The target was a ComF family protein from Latilactobacillus.

Target sequence: MCHNLIIEKPSIKQLLQLKPLLNPHICQVCLQQFERISGHRCSDCSRPLLTGILCPDCQQWRQRYPQQHLKTQALFTYNRAMQLYFQRYKGQGDYQLRLLFERDIRTRFPVKSNVTYVPIPSDEQHQQERGFNPVQGLFETCFPLTSLLKKRPTEKGQAQKNRAERLASPQFFELVPQKLPHKPQSIIILDDIYTTGRTVWHAQQCLRANYPQATINAITLAR

Starting minibinder: SNYTFEELIVKFLKGLEDTAKAYDKYGKLPDLTEVDSYLDQLYVLDRKKVNKFINRMIIHREKGKSTIKGNIDFAIKAFREIFIDQ

Predicted starting complex, target first:
């Protein structure tokens, strides 16, 4: 009985020949260890809750930005199986693992033609080390991606900033200008893991500043 | 026998170069069992770097216009960039 992920690297022969590479396989017992988010949960970020409507992090986001709304839908709980998956996928750079959840994503979030799908970008250091964007890898076969965001370069250390500058949370992202056939009316931000929402909120603020009429929401694989 | 990490790099790259020569001469891939053994041993020693090589090969192949000769040439280039050209 298999209790672990069974993912083998391709051979050099498989990499050189023209036959399609086989998708990585995983036994059904191992697949069942990934836990879909269900039951009572935060209306804004899908965090499981025992009681109430909003988790503490989303209460703080609404208090900080009362006229802005952002709903993030997450597919899986960030449990131990998901942690091991990301250790392999992101930590070890196992690009073949990007396809493991393709069917789950497509089934839960069918592509919509009126939506602009915007991936969270990889920072330059991780891009060079890993050789791919993990968010792009998870979603590029599920949605048409529009790369509208890039990470802002780090200019100065936090220790050189006064108190007012430290309290002004610096924006993580800049807009990448794209020639679009028309201004987006509905944007979905894509990210791999939602924790407190900081990354998605920074992305939403950058996009909203440049597309003020757009409805902006988010999808993540896990939370 | 136990090869060092640096010896395995040399042996695998030589294996790829010999594969290119064999393909040029015979029009088909030679037996790659020994070459793959070196890649497997490199994978145990530095999984991240071997995965980086594999990922570049997968992305190259997904562009949809690769040939066997093109895959061999790309493998040599990508392996050198990752393991030699620091």
């Amino acid at each position: 009985m298999c209790h672990n992920l069974i993912i083998e690297k391709p051979s050099i022969k498989q990499l050189l020949q023209l036959k399609p590479l086989l998708n990585p396989h995983i036994c059904q017992v191992c697949l069942q260890q990934f836990e879909r988010i269900s039951g009572h949960r935060c209306s804004d970020c899908s965090r499981p809750l025992l009681t109430g409507i909003l988790c503490p992090d989303c209460q703080q986001w609404r208090q900080r930005y009362p006229q802005q709304h952002l709903k993030t839908q997450a597919l899986f709980t960030y449990n131990r199986a998901m942690q091991l998956y990301f250790q392999r996928y992101k930590g070890q750079g196992d690009y073949q693992l990007r396809l493991l959840f393709e069917r789950d994503i497509r089934t839960r979030f069918p592509v919509k033609s009126n939506v602009t799908y915007v991936p969270i970008p990889s920072d330059e250091q991780h891009q060079q080390e890993r050789g791919f964007n993990p968010v792009q890898g998870l979603f590029e076969t599920c949605f048409p991606l529009t790369s509208l965001l890039k990470k802002r370069p780090t200019e100065k250390g936090q220790a050189q900033k006064n108190r007012a500058e430290r309290l002004a949370s610096p924006q993580f992202f800049e807009l990448v200008p794209q020639k679009l056939p028309h201004k987006p009316q509905s944007i979905i931000i894509l990210d791999d893991i939602y924790t407190t929402g900081r990354t998605v909120w920074h992305a939403q603020q950058c996009l909203r500043a440049n597309y003020p009429q757009a409805t902006i929401n988010a999808i993540t694989l896990a939370r | 026998s136990n090869y060092t990490f640096e010896e395995l790099i040399v042996k695998f790259l030589k294996g790829l170069e010999d594969t290119a020569k064999a393909y040029d001469k015979y029009g088909k891939l030679p037996d790659l069992t020994e070459v793959d053994s070196y890649l497997d041993q490199l994978y145990v020693l530095d999984r991240k770097k071997v995965n980086k090589f594999i990922n570049r090969m997968i992305i190259h192949r997904e562009k949809g216009k690769s040939t066997i000769k093109g895959n061999i040439d790309f493998a040599i280039k990508a392996f050198r960039e990752i393991f030699i050209d620091q």

All structures and outcomes below were computed rather than measured, and real binding may differ.

The first mutant was R61F/A75I. Binder R61, on helix 3, had hydrogen-bonded to the backbone of target Q14, L15, Q17 and K19, while A75, on helix 4, only grazed target L16. With both replacements in place, predicted binding fell. I75 settled against target L16, but F61 touched only target L18. A phenyl ring cannot donate arginine's hydrogen bonds, which probably explained the loss. The starting sequence remained the working design.

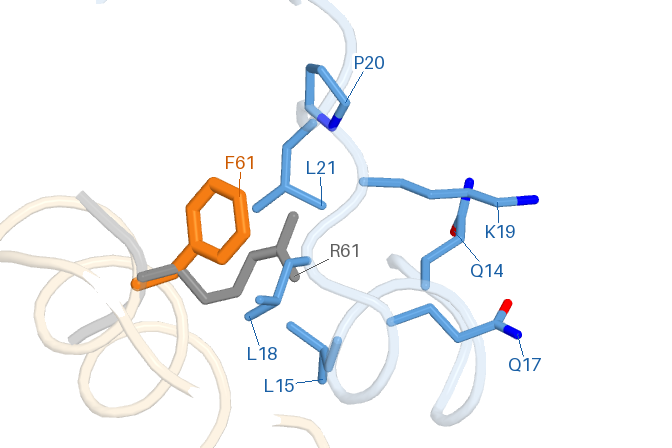
R61F is shown with the old side chain gray, the new one orange, and target residues, including Q14, L15, Q17, L18 and K19, blue. Only one of the repeated predictions is pictured each time, with dashes for its possible hydrogen bonds; the text goes by what most predictions agree on, which may be fewer bonds.

In F12I/L39F/V44A, binder F12 (helix 1) had rested on target I12 and L39 (helix 2) on target K9, while V44 had no lasting contact. These replacements left predicted affinity about the same. Position 12 lost its contact, but binder F39 and V35 reached target I12, perhaps compensating.

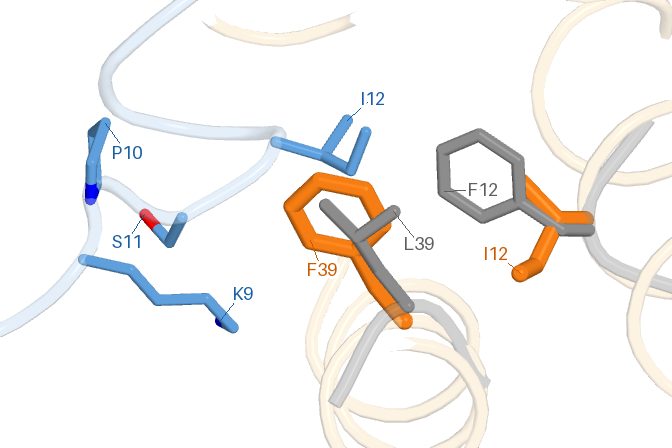
L39F and F12I are shown beside target K9, P10, S11 and I12.

Y43F/A75M altered a helix 2 tyrosine lying against target K9 and the alanine near target L16. For this pair, the model expected binding to hold. F43 still met target K9, suggesting that the hydroxyl was dispensable. M75 reached target I12, L15 and L16, with no net benefit.

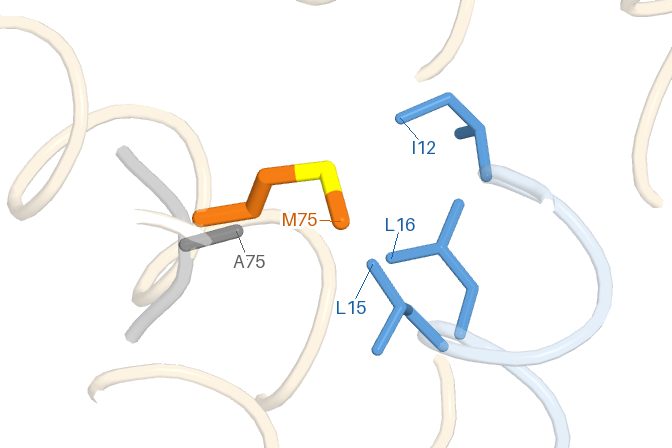
A75M is shown with target I12, L15 and L16.

L39K/E62Q changed the leucine beside target K9 and a helix 3 glutamate salt-bridged to target R98. With these in place, modelled binding stayed level. K39 hydrogen-bonded to the backbone of target P10, and Q62 to target Y95, possibly offsetting the salt bridges lost at target R98 and K9.

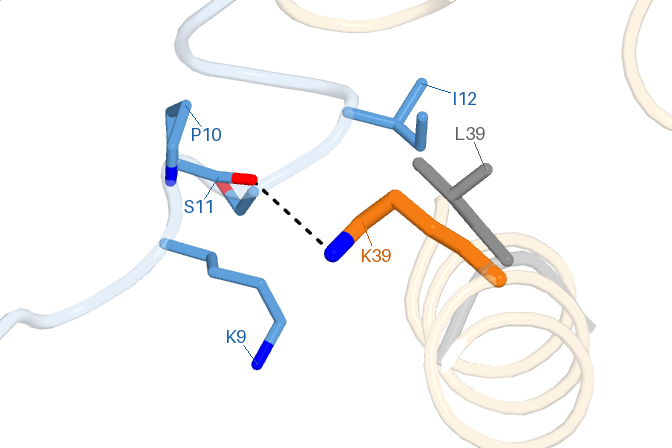
L39K is shown near target K9, P10, S11 and I12.

L39I/R47K replaced the same leucine and binder R47, on helix 3, which had touched target Q92 close to the like-charged target R88. The pair kept computed affinity essentially unchanged. K47 retained the Q92 contact without crowding R88, while I39 only brushed target K9, so small effects may have cancelled.

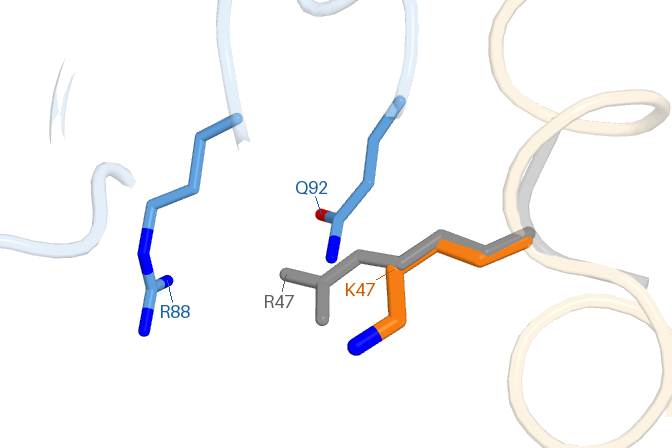
R47K is shown with target R88 and Q92.

In Y43D/F53H/I72M, the original binder residues had touched target K9, I12 and L16, respectively. The model expected little change in binding. D43 and M72 kept their partners, whereas H53 lost contact. Aspartate may have been tolerated because its charge complemented target K9.

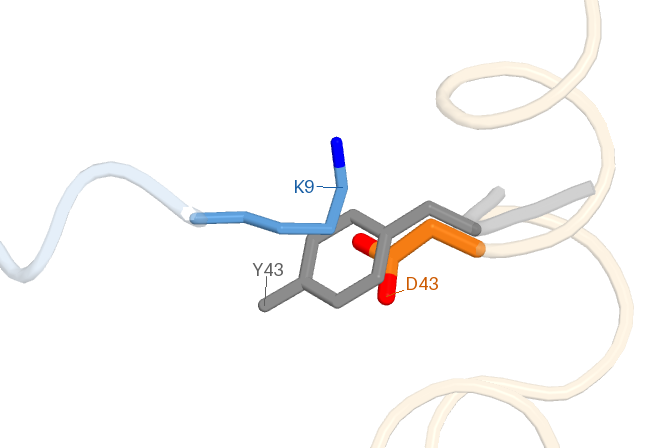
Y43D is shown beside target K9.

R47D/K48Y replaced two basic helix 3 residues that had leaned on target Q92. With this pair in place, predicted binding dropped. D47 hydrogen-bonded to target Q92, and Y48 to the backbone of target E129. These apparently favorable contacts did not explain the decline.

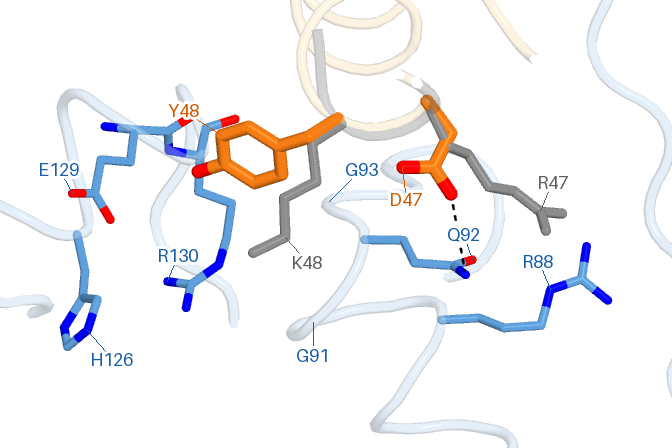
K48Y and R47D are shown among target residues including R88, Q92 and E129.

D36L/N71F came next. Binder D36, on helix 2, had formed a salt bridge with target K9 and a hydrogen bond to the target's I12 backbone; N71, on helix 4, had bonded to the backbone of target L16. The replacements lowered predicted affinity. L36 touched target I12 and K13, and F71 target L15, L16 and L18. Nonpolar contact apparently could not repay the lost hydrogen bonds, though neither replacement was tested alone.

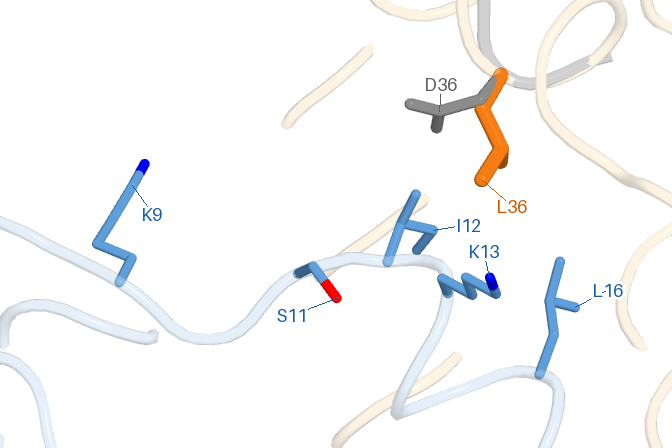
D36L is shown with target K9, S11, I12, K13 and L16.

R61A/E62D/I68T changed the backbone-binding arginine, the glutamate paired with target R98, and a helix 4 isoleucine resting on target L18. For this mutant, the model expected binding to fall. D62 preserved the salt bridge, but A61 touched only target L18, and T68 merely skimmed target L16 and Q17. Losing the arginine's hydrogen bonds was again a likely cause.

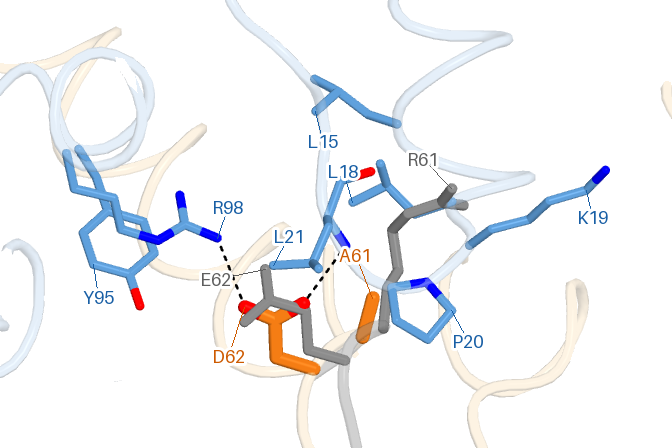
R61A and E62D are shown with target residues including L15, L18, K19 and R98.

In L16Y/Y43F/N51Y, binder L16 (helix 1) had touched target I12, Y43 had touched target K9, and N51 (helix 3) had hydrogen-bonded to the backbone of target Q92. With all three in place, predicted binding rose, and this mutant became the working design. Y51 lay along target Q92, G93 and D94 and hydrogen-bonded to target R88 and D94. Y16 met target L16, and F43 stayed on target K9. A broad ring with a polar tip plausibly suited position 51, although its contribution was not isolated.

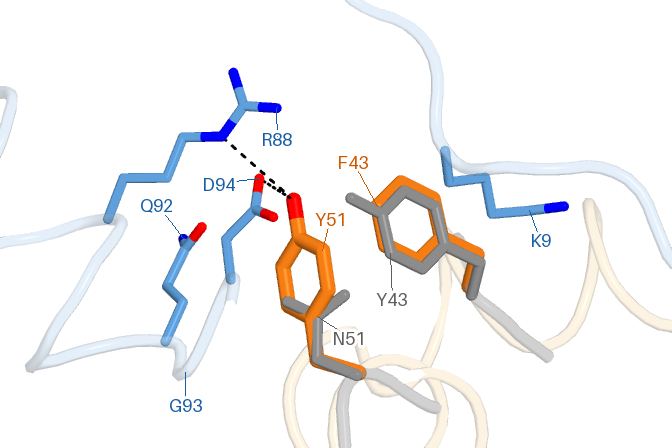
N51Y and Y43F are shown with target K9, R88, Q92, G93 and D94.

D40E/F53Y/R61N altered a helix 2 aspartate salt-bridged to target K9, a helix 3 ring touching target I12, and the backbone-binding arginine. Together they reduced modelled affinity relative to the new working design. E40 kept the salt bridge, Y53 lost contact, and N61 reached only target L18. Asparagine, though polar, was probably too short to replace arginine.

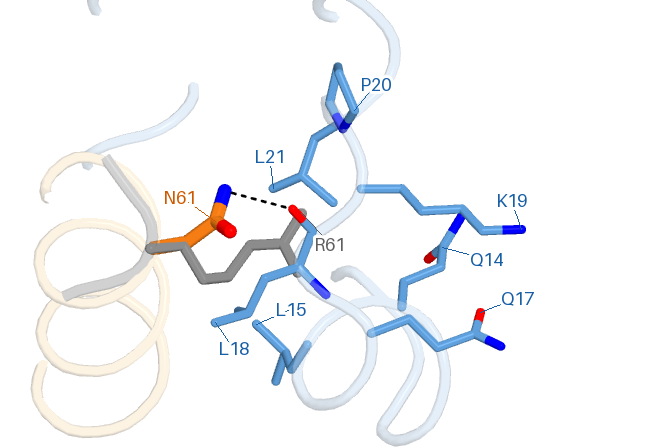
R61N is shown near target residues including Q14, L15, Q17, L18 and K19.

In N55M/T67V/I72V, binder N55 (helix 3) had hydrogen-bonded to the backbone of target G93 and Y95 while nestling against target Y95 and F132. Binder loop residue T67 had grazed target L18, and I72 had touched target L16. The model expected binding to fall sharply. Both valines kept the old contacts, but M55 met only target D94, and binder K48 and Y51 lost contact with target Q92 and G93, respectively. Methionine may have been too long for the site, disturbing its neighbors.

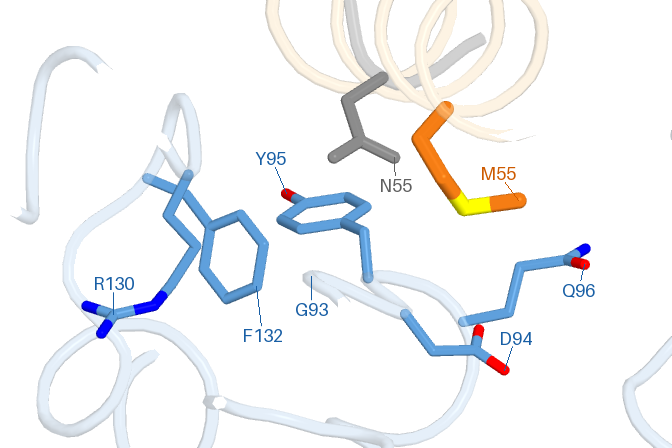
N55M is shown among target residues including G93, D94, Y95 and F132.

F43K/S66V replaced the ring against target K9 and a loop serine just within reach of target L18. With these in place, computed binding fell steeply. V66 remained marginal, K43 scarcely met target K9, and binder K48 and F53 lost their contacts. Since tyrosine, phenylalanine and aspartate had all been tolerated at position 43, repulsion between the lysines was a plausible cause.

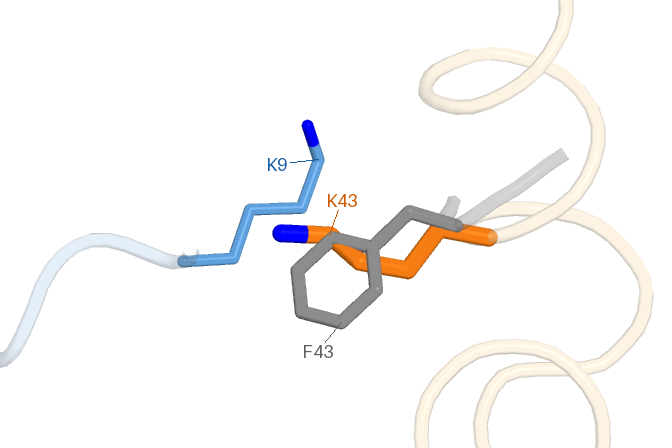
F43K is shown beside target K9.

In Y16W/I58T, binder Y16 had touched target L16, and I58 (helix 3) had sat against target L21, Y95 and Q96. The pair weakened predicted affinity. W16 touched target I12 and L16, while T58 still met target L21 and Y95 and hydrogen-bonded to Q96. Threonine may have filled this largely nonpolar site less well, or tryptophan may have displaced binder F53, which left target I12.

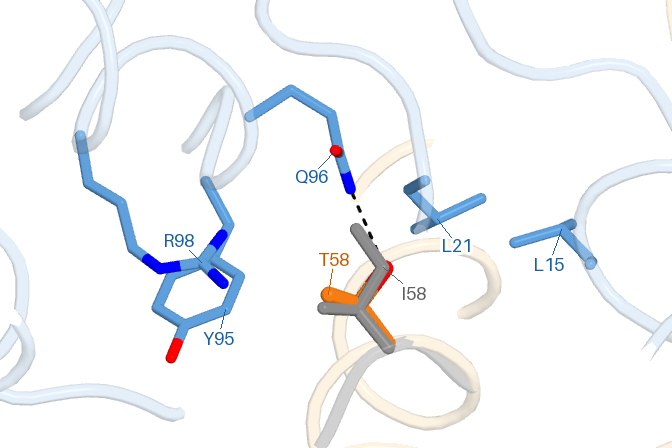
I58T is shown with target L15, L21, Y95, Q96 and R98.

F12S/N55S changed the ring on target I12 and the asparagine bonded to the backbone of target G93 and Y95. For this pair, the model expected binding to rise, and it became the working design. S12 made no lasting contact, but binder Y16 and V35 reached target I12. S55 stayed against target Y95 and F132 without the hydrogen bonds. Methionine had also lost those bonds, so compact fit seemed more important here, although F12S could have shared the credit.

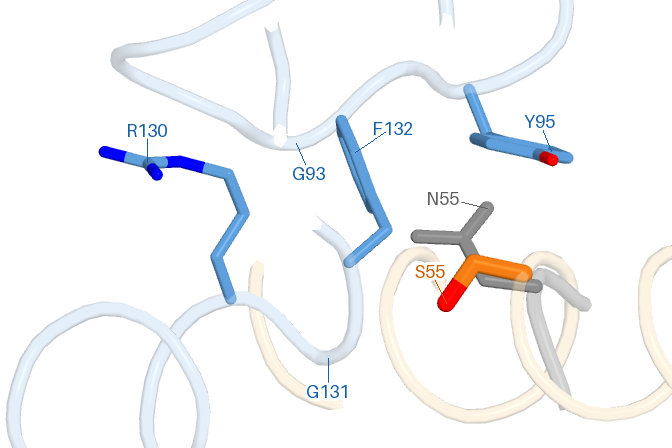
N55S is shown with target G93, Y95, R130, G131 and F132.

In D36E/Y51N/M57K, binder D36 had engaged target S11 and I12, Y51 had covered target Q92 through D94, and M57 (helix 3) had touched target L15. With these replacements in place, predicted binding declined. E36 gained a salt bridge to target K9, but N51 lost target D94. K57 still touched target L15, whereas binder I54 lost its contact and R61 its hydrogen bond to that leucine. Removing the tyrosine or placing a charge beside the leucine could each have contributed.

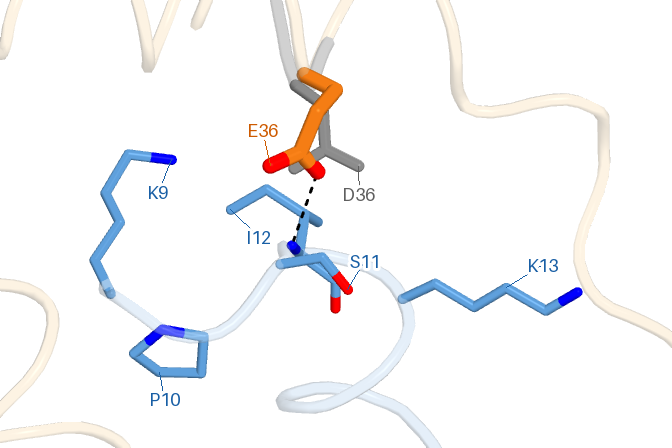
D36E is shown near target K9, P10, S11, I12 and K13.

The best design overall therefore carried F12S/L16Y/Y43F/N51Y/N55S. It was predicted to bind better than the start, with a confidently modelled interface.

Final sequence: SNYTFEELIVKSLKGYEDTAKAYDKYGKLPDLTEVDSYLDQLFVLDRKKVYKFISRMIIHREKGKSTIKGNIDFAIKAFREIFIDQ

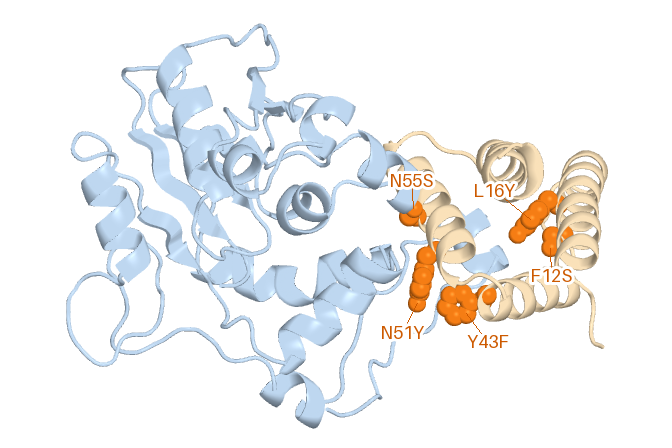
The final complex is shown with the target pale blue, the binder pale orange, and side chains differing from the start as orange spheres.

Overall, the predictions favored nonpolar cover for target I12, L15, L16 and L18, supplied by binder Y16, L29, L32, V35, L39, I54, M57, I68 and I72, alongside hydrogen bonds to the target backbone from D36, N71 and especially R61. Facing target Q92 through Q96, they favored tyrosine at binder position 51, a small residue at 55 and isoleucine at 58. Beside target K9, they accepted an acid at binder position 40 and an aromatic or acidic residue at 43.

Because replacements always came in groups, these preferences remained inferences. The choices to avoid, as far as the predictions showed, were removing binder R61, making positions 36 and 71 both nonpolar, combining R47D with K48Y, and above all placing lysine at 43 or methionine at 55.